The target was a velvet domain-containing protein from the fungal order Xylariales, possibly a single domain of a longer chain. Its site spanned several strands and adjoining loops, mixing aromatic and aliphatic side chains with acidic residues and exposed backbone.

Target sequence: MSGCSSKEGKGVQKHLQPDELGITKTRIRDRQFAATMVTVAVQPPTQVQAGAVMYPPLVISSDNNDAYDFFQVALVDSYGRVLEDQLYGTLSASGKSLDDRSVSRSSRNTLYSVFPDLIVSYAGVYALRITAIQMDYGSPDGAVAVIAASTTTSQIIVYDQSVATEIPSPDEQTLLRRLRRHGGFGVPRSPR

The starting design was a 92-residue minibinder: MIVEKKYAGKNGEPDELIEEKTFDSLEDALKYLREKVKESMMELYNNGYKDFVVKLDPDINPYEYIKVYAKRRGSDEPFEPEYVFELKDEEQ

Predicted starting complex, target first:
């Protein structure tokens, strides 16, 4: 079953001519997603106070073989619209491997990206959209940032008043402890 | 081979060199240049920019010339040039 060989993006990008603008422009192309996807390994909190740093921190896992260059996070409302200037913190990150002696060989190909300090400014109902970016320097149109994968977190309800700190699931707690022990991911400590 | 990162000049001003680094091989120089482009996009996104146009212009430079444009979140202003990345032969 190999109908999705390397011909996938050809028909989508015929609408712009590089010389038409006196400079070469690069488009981000939507490509059909492969079976390997970006995974939300640790969900953001289901509830958080506006202006408070989110805990648990968002953690994205990916397969090193998918060769994603970096990830971007955006805030979306319940209608899927991107909300400008309401999400703050470290909004982009690259994947890093865990160097964990107890981890099986197959899991060593997994990369993790931690978003340690996300803040939403206003009360509302939201989700975080994560896009994985690949850089395609072989494009005849020049260097192209490609959205290679996308995922969205579970719902986040942001309140004006304080809310209790959430406890991650047991699997999420285990991953956070491993990432924190590694020391290279910047995993925040639980508030209180 | 020499990789240069520059602030893109605005309003007719020349580009301003930020850093350069010399490499013994084209492969290492290209890898470094492309890593720096990635880092600049991540930096810009973290600093309030949302959209990028990344240009490669083979007519300006036979090796690699990349110009990064960005637009501030919530702005109707046009894309502005932010960075230029260039790969040069040491003999030139």
């Amino acid at each position: 079953m190999s109908g999705c060989s390397s011909k996938e993006g050809k028909g989508v990008q015929k609408h712009l001519q590089p010389d038409e603008l006196g400079i070469t422009k690069t488009r981000i192309r939507d490509r059909q997603f492969a079976a390997t996807m970006v995974t939300v390994a640790v969900q953001p909190p289901t509830q958080v106070q506006a202006g408070a740093v989110m805990y648990p921190p968002l953690v994205i896992s990916s397969d090193n073989n998918d060769a994603y260059d970096f990830f971007q996070v955006a805030l979306v409302d319940s209608y899927g619209r991107v909300l400008e200037d309401q999400l703050y913190g470290t909004l982009s990150a690259s994947g890093k491997s865990l160097d964990d002696r107890s981890v099986s060989r197959s899991s060593r190909n997994t990369l993790y990206s931690v978003f340690p300090d996300l803040i939403v400014s206003y009360a509302g109902v939201y989700a975080l959209r994560i896009t994985a970016i690949q850089m395609d320097y072989g494009s005849p149109d020049g260097a192209v940032a490609v959205i290679a994968a996308s995922t969205t977190t579970s719902q986040i309800i942001v309140y004006d008043q304080s809310v209790a700190t959430e406890i991650p699931s047991p699997d999420e707690q285990t991953l956070l402890r491993r990432l924190r022990r590694h020391g290279g991911f910047g995993v925040p400590r639980s508030p209180r | 081979m020499i990789v240069e990162k520059k602030y893109a000049g605005k309003n007719g001003e020349p580009d301003e060199l930020i850093e350069e680094k010399t490499f013994d091989s084209l492969e290492d120089a290209l890898k470094y240049l492309r890593e720096k482009v990635k880092e600049s996009m991540m930096e810009l996104y973290n600093n309030g920019y949302k959209d990028f146009v990344v240009k490669l212009d083979p007519d300006i430079n036979p090796y690699e010339y990349i110009k990064v444009y960005a637009k501030r979140r919530g702005s109707d202003e046009p894309f502005e040039p932010e960075y230029v990345f260039e790969l040069k032969d040491e003999e030139q």

All structures and binding outcomes described here were computed, not measured. Each round applied its swaps to the incumbent, the best design up to that point.

Round 1 combined R34L and R73I. The binder's Arg34, in helix 1, lay against target Tyr137, and its loop residue Arg73 against target Glu84. Compared with the incumbent, the variant showed a large loss of predicted affinity. No reliable complex was obtained, and the loss could not be assigned to either arginine alone.

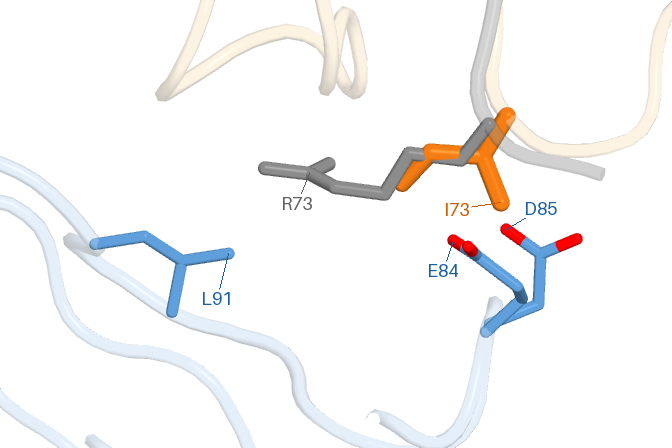
R73I overlaid on the earlier pose, with the old side chain in gray, the new one in orange, and target Glu84, Asp85 and Leu91 in blue. Each close-up shows one of several predicted models, with close polar atoms joined by dashes; the discussion ignores those that don't recur across predictions.

Round 2 paired M41V with R73K. Binder Met41, in helix 1, contacted target Phe70 and Met135, while Arg73 met target Glu84. The swaps sharply reduced predicted affinity, leaving the binding mode uncertain. Valine may have been too short to reach the hydrophobic patch, although its effect was not isolated.

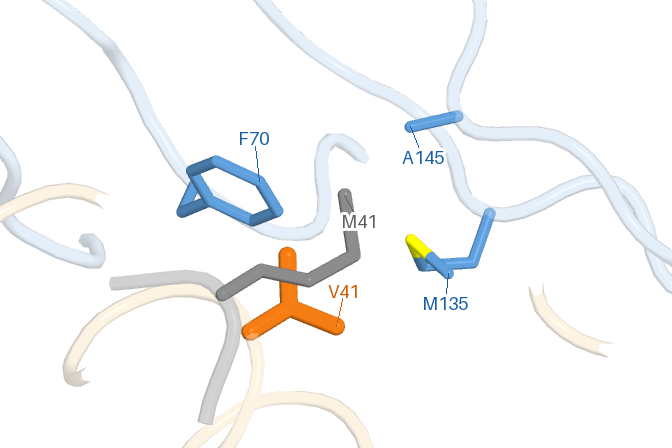
M41V beside target Phe70, Met135 and Ala145.

Round 3 introduced F52L in strand 3 and I60L in a loop. Binder Phe52 only grazed target Gln72, and Ile60 had no consistent target contact. Bearing both swaps, the binder was predicted to bind more strongly and became the incumbent. Neither leucine added contacts, but the pose shifted: binder Val54 gained a backbone hydrogen bond with target Val144, while binder Lys55 left target Ile23. The benefit may therefore have been indirect.

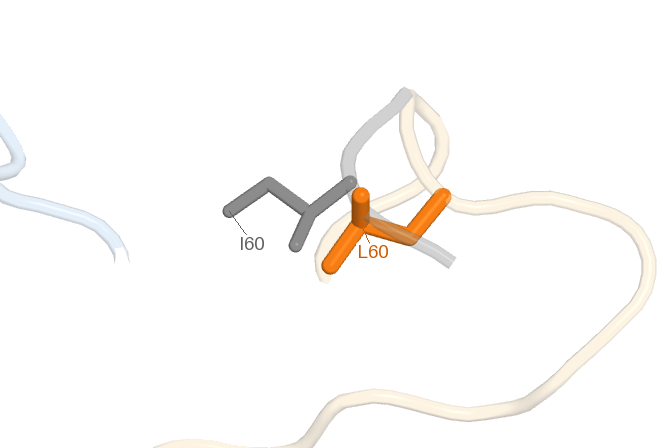
I60L with the old binder overlaid on the new pose and no target residue close enough to draw.

Round 4 tested P14Y and K50H. The binder's loop residue Pro14 had no steady partner, whereas Lys50, in strand 3, formed a salt bridge with target Glu84. Relative to the incumbent, the variant lost predicted affinity. Tyr14 made no lasting contact, His50 hydrogen-bonded to Glu84, and binder Arg73 gained a salt bridge to it in the shifted pose. A mostly neutral histidine may have been a poor replacement for lysine, though removing the proline could also have contributed.

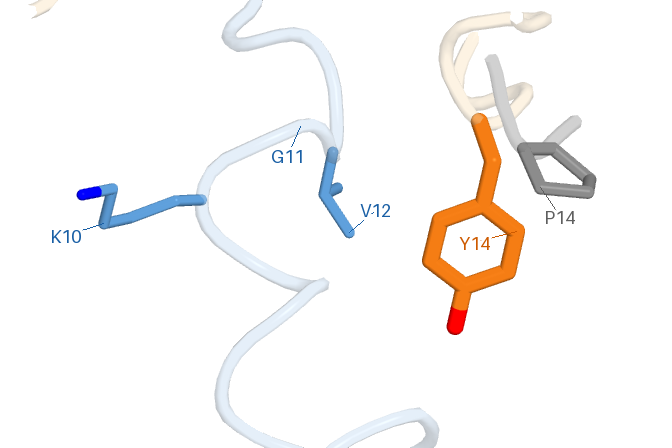
P14Y near target Lys10, Gly11 and Val12.

Round 5 made the swap V54L in strand 3, where valine touched target Met135 and Val144 and paired with the latter's backbone. The swap greatly reduced predicted affinity. Leu54 contacted target Met135 and Ala143, and the binder moved, losing the Lys50 salt bridge and a backbone hydrogen bond from its Leu56 to target Gly142. The larger side chain probably pushed the strand out of alignment.

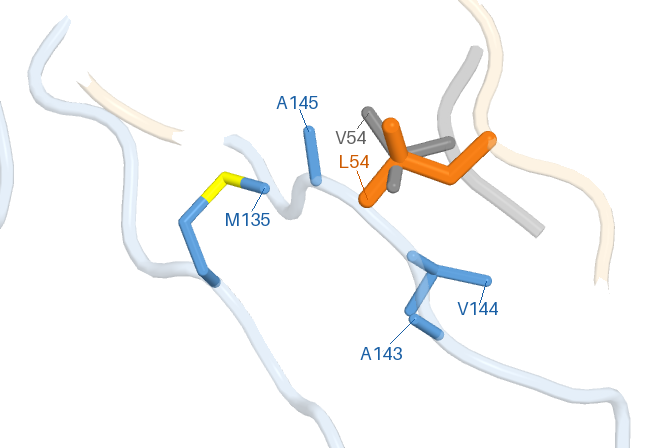
V54L with target Met135, Ala143, Val144 and Ala145.

In round 6, K50F replaced the lysine that paired with target Glu84. With this swap, the binder was predicted to bind far less strongly. Phe50 found no steady partner, the backbone bonds to target Val144 and Gly142 disappeared, and binder Met41 lost contact with target Ala145. Together with round 4, this suggested that a positive charge here helped position strand 3.

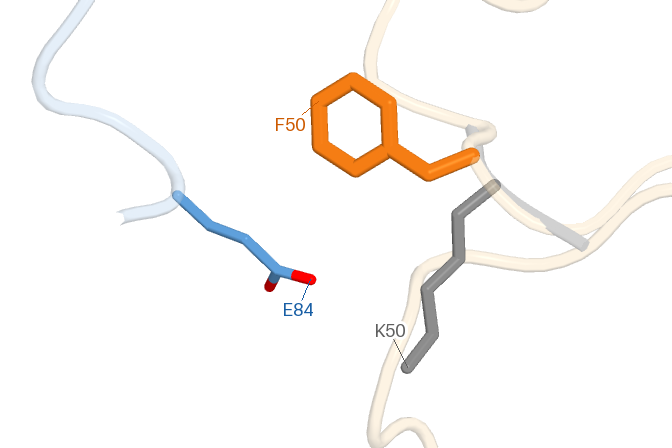
K50F and target Glu84, with the old binder overlaid on the new pose.

Round 7 examined Y65S in strand 4, where tyrosine hydrogen-bonded to the backbone of target Gly11. The variant showed about the same predicted affinity as the incumbent and was not kept. The pose shifted and Ser65 made no stable contact, suggesting that the bond was dispensable.

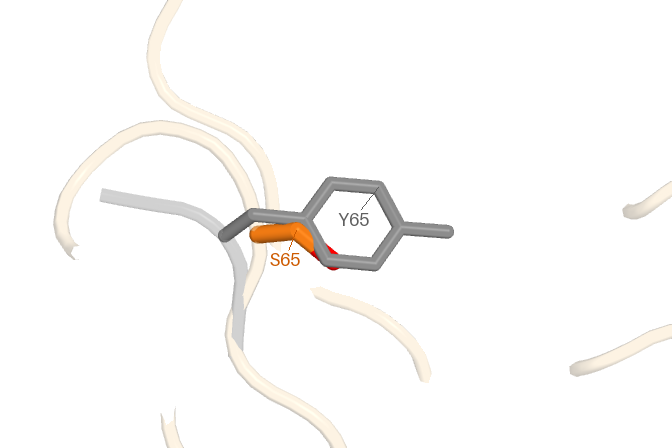
Y65S with the old binder overlaid on the new pose and no target residue within drawing range.

Round 8 applied Y45F in helix 1. The tyrosine rested against target Gln72, Val73 and Leu91 and hydrogen-bonded to the Val73 backbone. The swap severely reduced predicted affinity, and the binder could not be placed with confidence. Because phenylalanine lacks only the hydroxyl, that hydrogen bond was probably a key anchor.

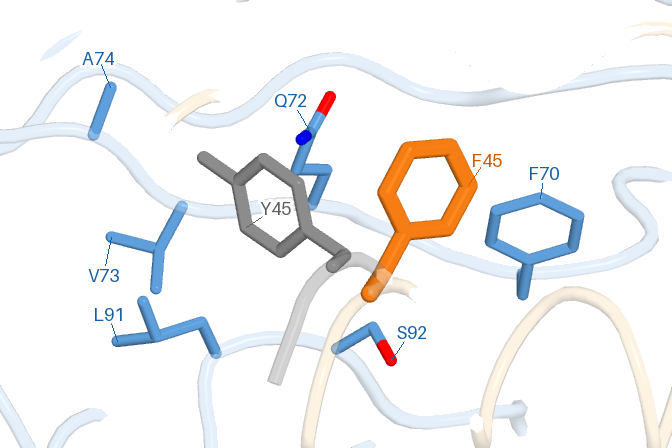
Y45F among target Phe70, Gln72, Val73, Ala74, Leu91 and Ser92.

Round 9 combined R34F and V37I in helix 1. Binder Arg34 leaned on target Tyr137, while Val37 only brushed target Met135 and Tyr137. Carrying both, the binder was predicted to bind much more weakly, with no dependable pose. As in round 1, a hydrophobic residue had replaced Arg34, whose cation may suit the tyrosine ring, but added bulk at position 37 was another possible cause.

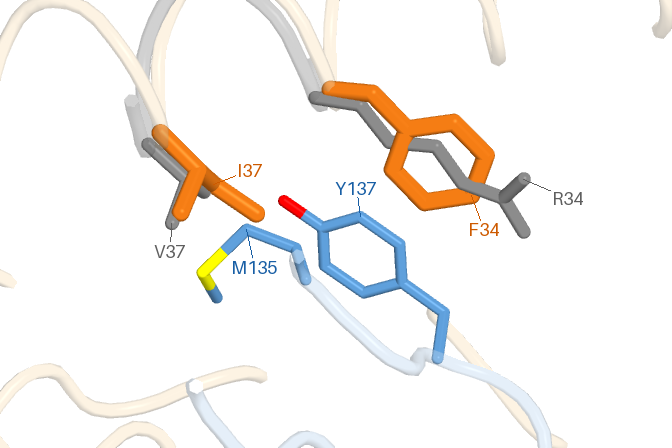
R34F and V37I beside target Met135 and Tyr137.

Round 10 tested M42W and L56Y. In helix 1, binder Met42 touched target Phe70, Ser92 and Ala93, and its backbone hydrogen-bonded to Ser92. Binder Leu56, in a loop, shared a backbone bond with target Gly142. Against the incumbent, the variant showed a steep drop in predicted affinity. No credible complex emerged. Tryptophan may have been too bulky for this surface, though the swaps were not tested separately.

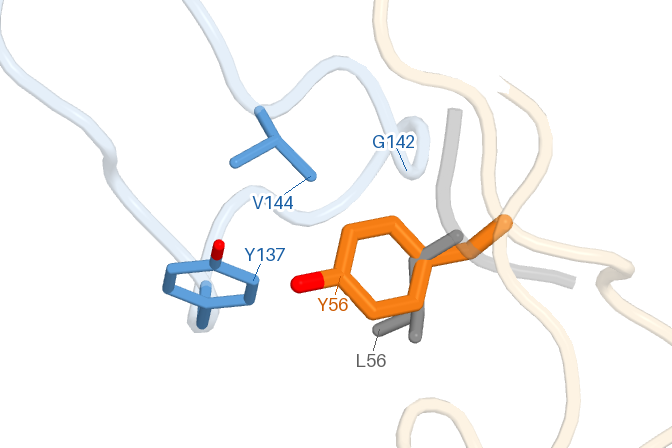
L56Y overlaid on the earlier pose, near target Tyr137, Gly142 and Val144.

Round 11 placed G12N in a binder loop, at a position without steady target contact. The swap was essentially neutral for predicted affinity and was not retained. Asn12 stayed unengaged, and although the shifted pose gave binder Arg73 a salt bridge to target Glu84, this brought no evident benefit.

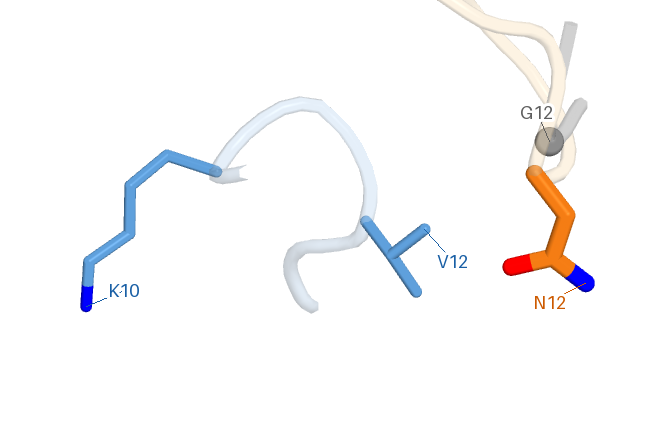
G12N near target Lys10 and Val12.

In round 12, E13D shortened the next loop residue, which also lacked a stable partner. The binder was predicted to bind with roughly unchanged strength, and the incumbent stood. Despite a shift in pose, Asp13 formed no lasting contact, consistent with a position outside the interface.

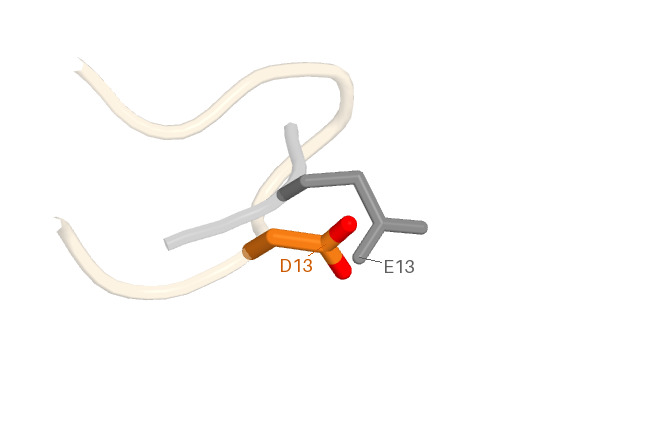
E13D, with no target residue near enough to show.

Round 13 paired K38R with L56Y. Binder Lys38, in helix 1, lay against target Asp69 and Phe70, and Leu56 bonded to the backbone of target Gly142. The variant showed a large loss of predicted affinity relative to the incumbent. In the shifted pose, both positions kept their contacts. Arg38 added a hydrogen bond to target Ser94, while Tyr56 bonded to the backbone of target Ser139 and pressed on Gly142 and Val144. These richer contacts did not explain the loss. L56Y was shared with round 10 but was never isolated.

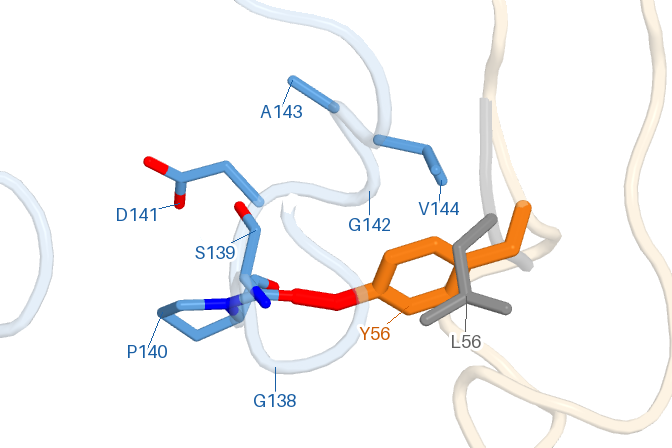
L56Y along target Gly138 to Val144, with the old binder overlaid on the new pose.

Round 14 used E13Q to remove the charge from the binder's unengaged Glu13. The swap left predicted affinity about the same and was not adopted. The pose moved but Gln13 found no partner, so neither length nor charge appeared to matter much here.

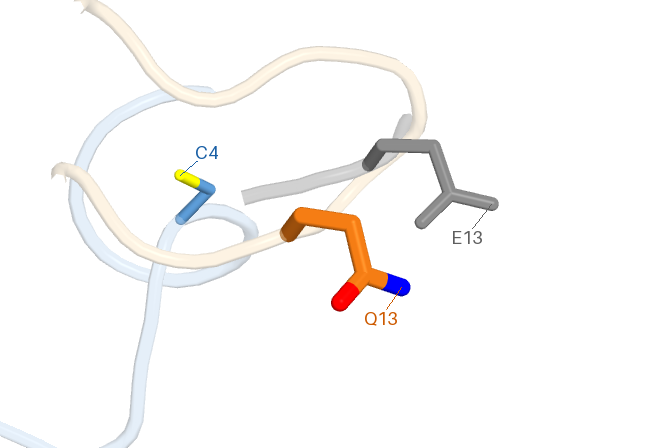
E13Q with target Cys4.

Round 15 tested M42I at the helix position facing target Phe70, Ser92 and Ala93. Bearing this swap, the binder was predicted to bind more strongly and became the incumbent. Ile42 still touched Phe70 and Ser92, without the Ala93 contact or the backbone bond. As the pose adjusted, binder Tyr45 and Asn46 settled against Ser92, although Asn46 gave up a hydrogen bond to its side chain. A compact hydrophobic residue may have let the helix sit closer, which would also fit the tryptophan result.

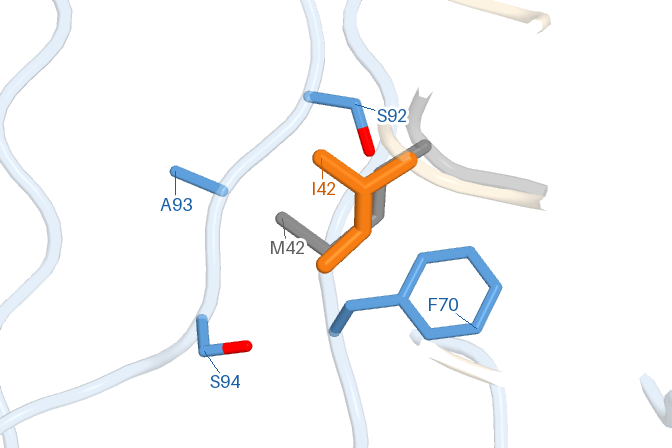
M42I beside target Phe70, Ser92, Ala93 and Ser94.

Round 16 introduced D51S in strand 3, where aspartate made only glancing contact with target Ile23. The variant gained predicted affinity over the incumbent and replaced it. Ser51 had no steady target contact, but the pose changed. Binder Val53 now touched target Val144 and paired with its backbone, and binder Lys55 hydrogen-bonded to the backbone of target Tyr137. Binder Val54 ceased packing against target Met135 and Val144, and Lys50 lost its packing against target Glu84 while keeping the salt bridge. Serine plausibly allowed the strand to realign along the target loop.

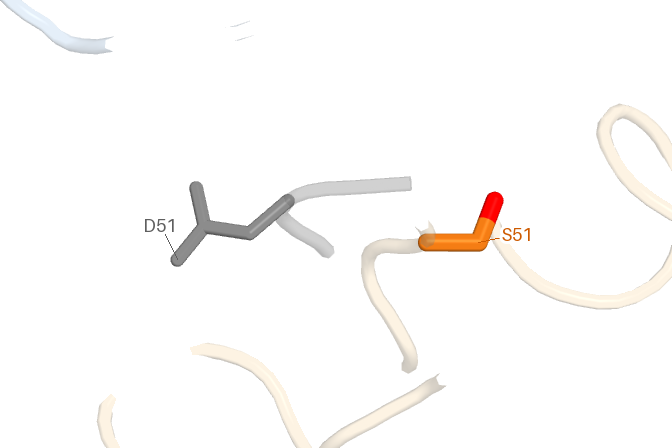
D51S with the old binder overlaid on the new pose and no target residue close enough to appear.

Round 17 combined R34Y and K38L, replacing the helix residues that met target Tyr137 and target Asp69 and Phe70, respectively. The swaps greatly reduced predicted affinity, and no trustworthy pose remained. Long cationic side chains may suit these aromatic and acidic partners, but neither swap could be blamed individually.

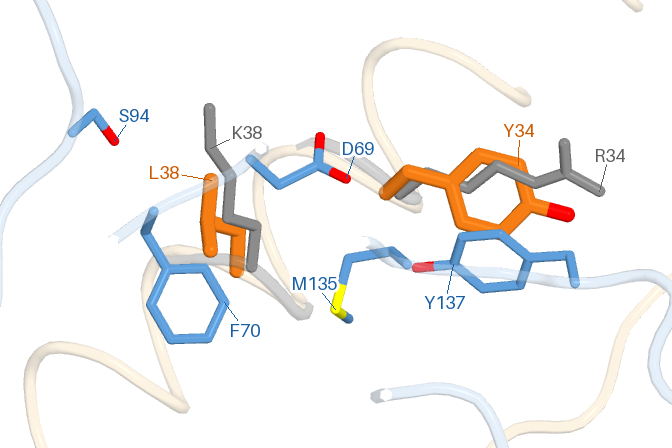
K38L and R34Y overlaid on the earlier pose, with target Asp69, Phe70, Ser94, Met135 and Tyr137.

Round 18 applied N46V in helix 1, where asparagine touched target Thr90 and Ser92 and hydrogen-bonded to the backbone of Leu91 and Ser92. With this swap, the binder was predicted to bind far more weakly, and its placement became uncertain. Valine's side chain cannot form hydrogen bonds, which likely cost the helix its hold on this loop.

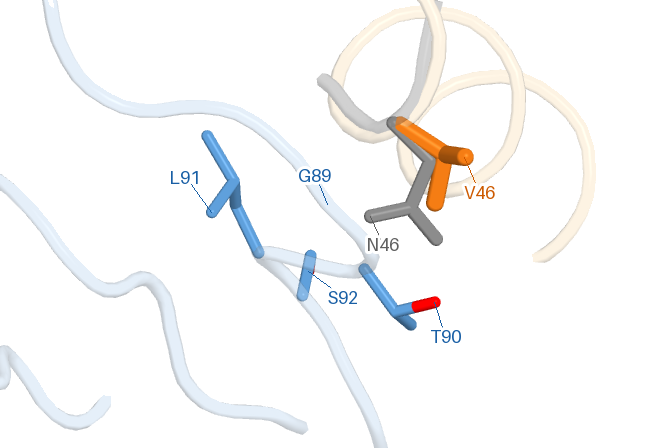
N46V overlaid on the earlier pose, beside target Gly89, Thr90, Leu91 and Ser92.

The best design overall came from round 16 and carried M42I, D51S, F52L and I60L. It had a confidently modelled interface and far better predicted binding than the starting design.

Final sequence: MIVEKKYAGKNGEPDELIEEKTFDSLEDALKYLREKVKESMIELYNNGYKSLVVKLDPDLNPYEYIKVYAKRRGSDEPFEPEYVFELKDEEQ

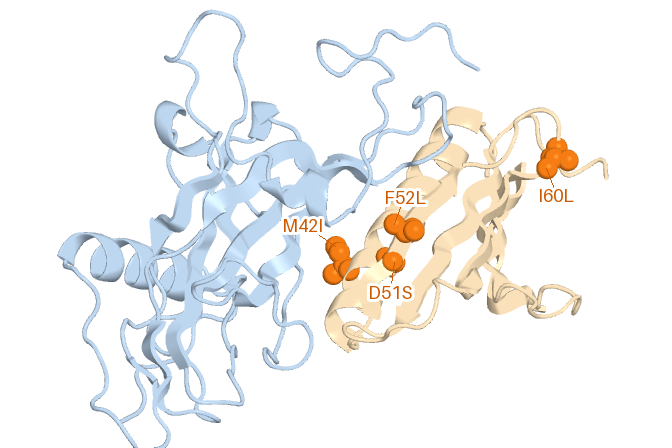
The whole final complex, with the target in pale blue, the binder in pale orange, and side chains that differ from the start as orange spheres.

Overall, the predictions favored a helix combining hydrophobic packing with hydrogen bonds to the target's backbone. The clearest requirements on the binder were the Tyr45 hydroxyl for target Val73 and the Asn46 amide for target Leu91 and Ser92, with compact Ile42 preferred against target Phe70. Evidence from paired swaps, though less direct, supported keeping Met41 on the hydrophobic patch, Arg34 at target Tyr137, and Lys38 at target Asp69 and Phe70. Along strand 3, the predictions favored cationic Lys50 opposite target Glu84, a small serine at position 51, and backbone pairing of Val53 and Lys55 with target Val144 and Gly142. They disfavored replacing the polar anchors with hydrophobic residues, enlarging Val54, and the combinations that put large aromatics at positions 42 or 56, whereas the swaps at binder positions 12, 13 and 65 made little difference.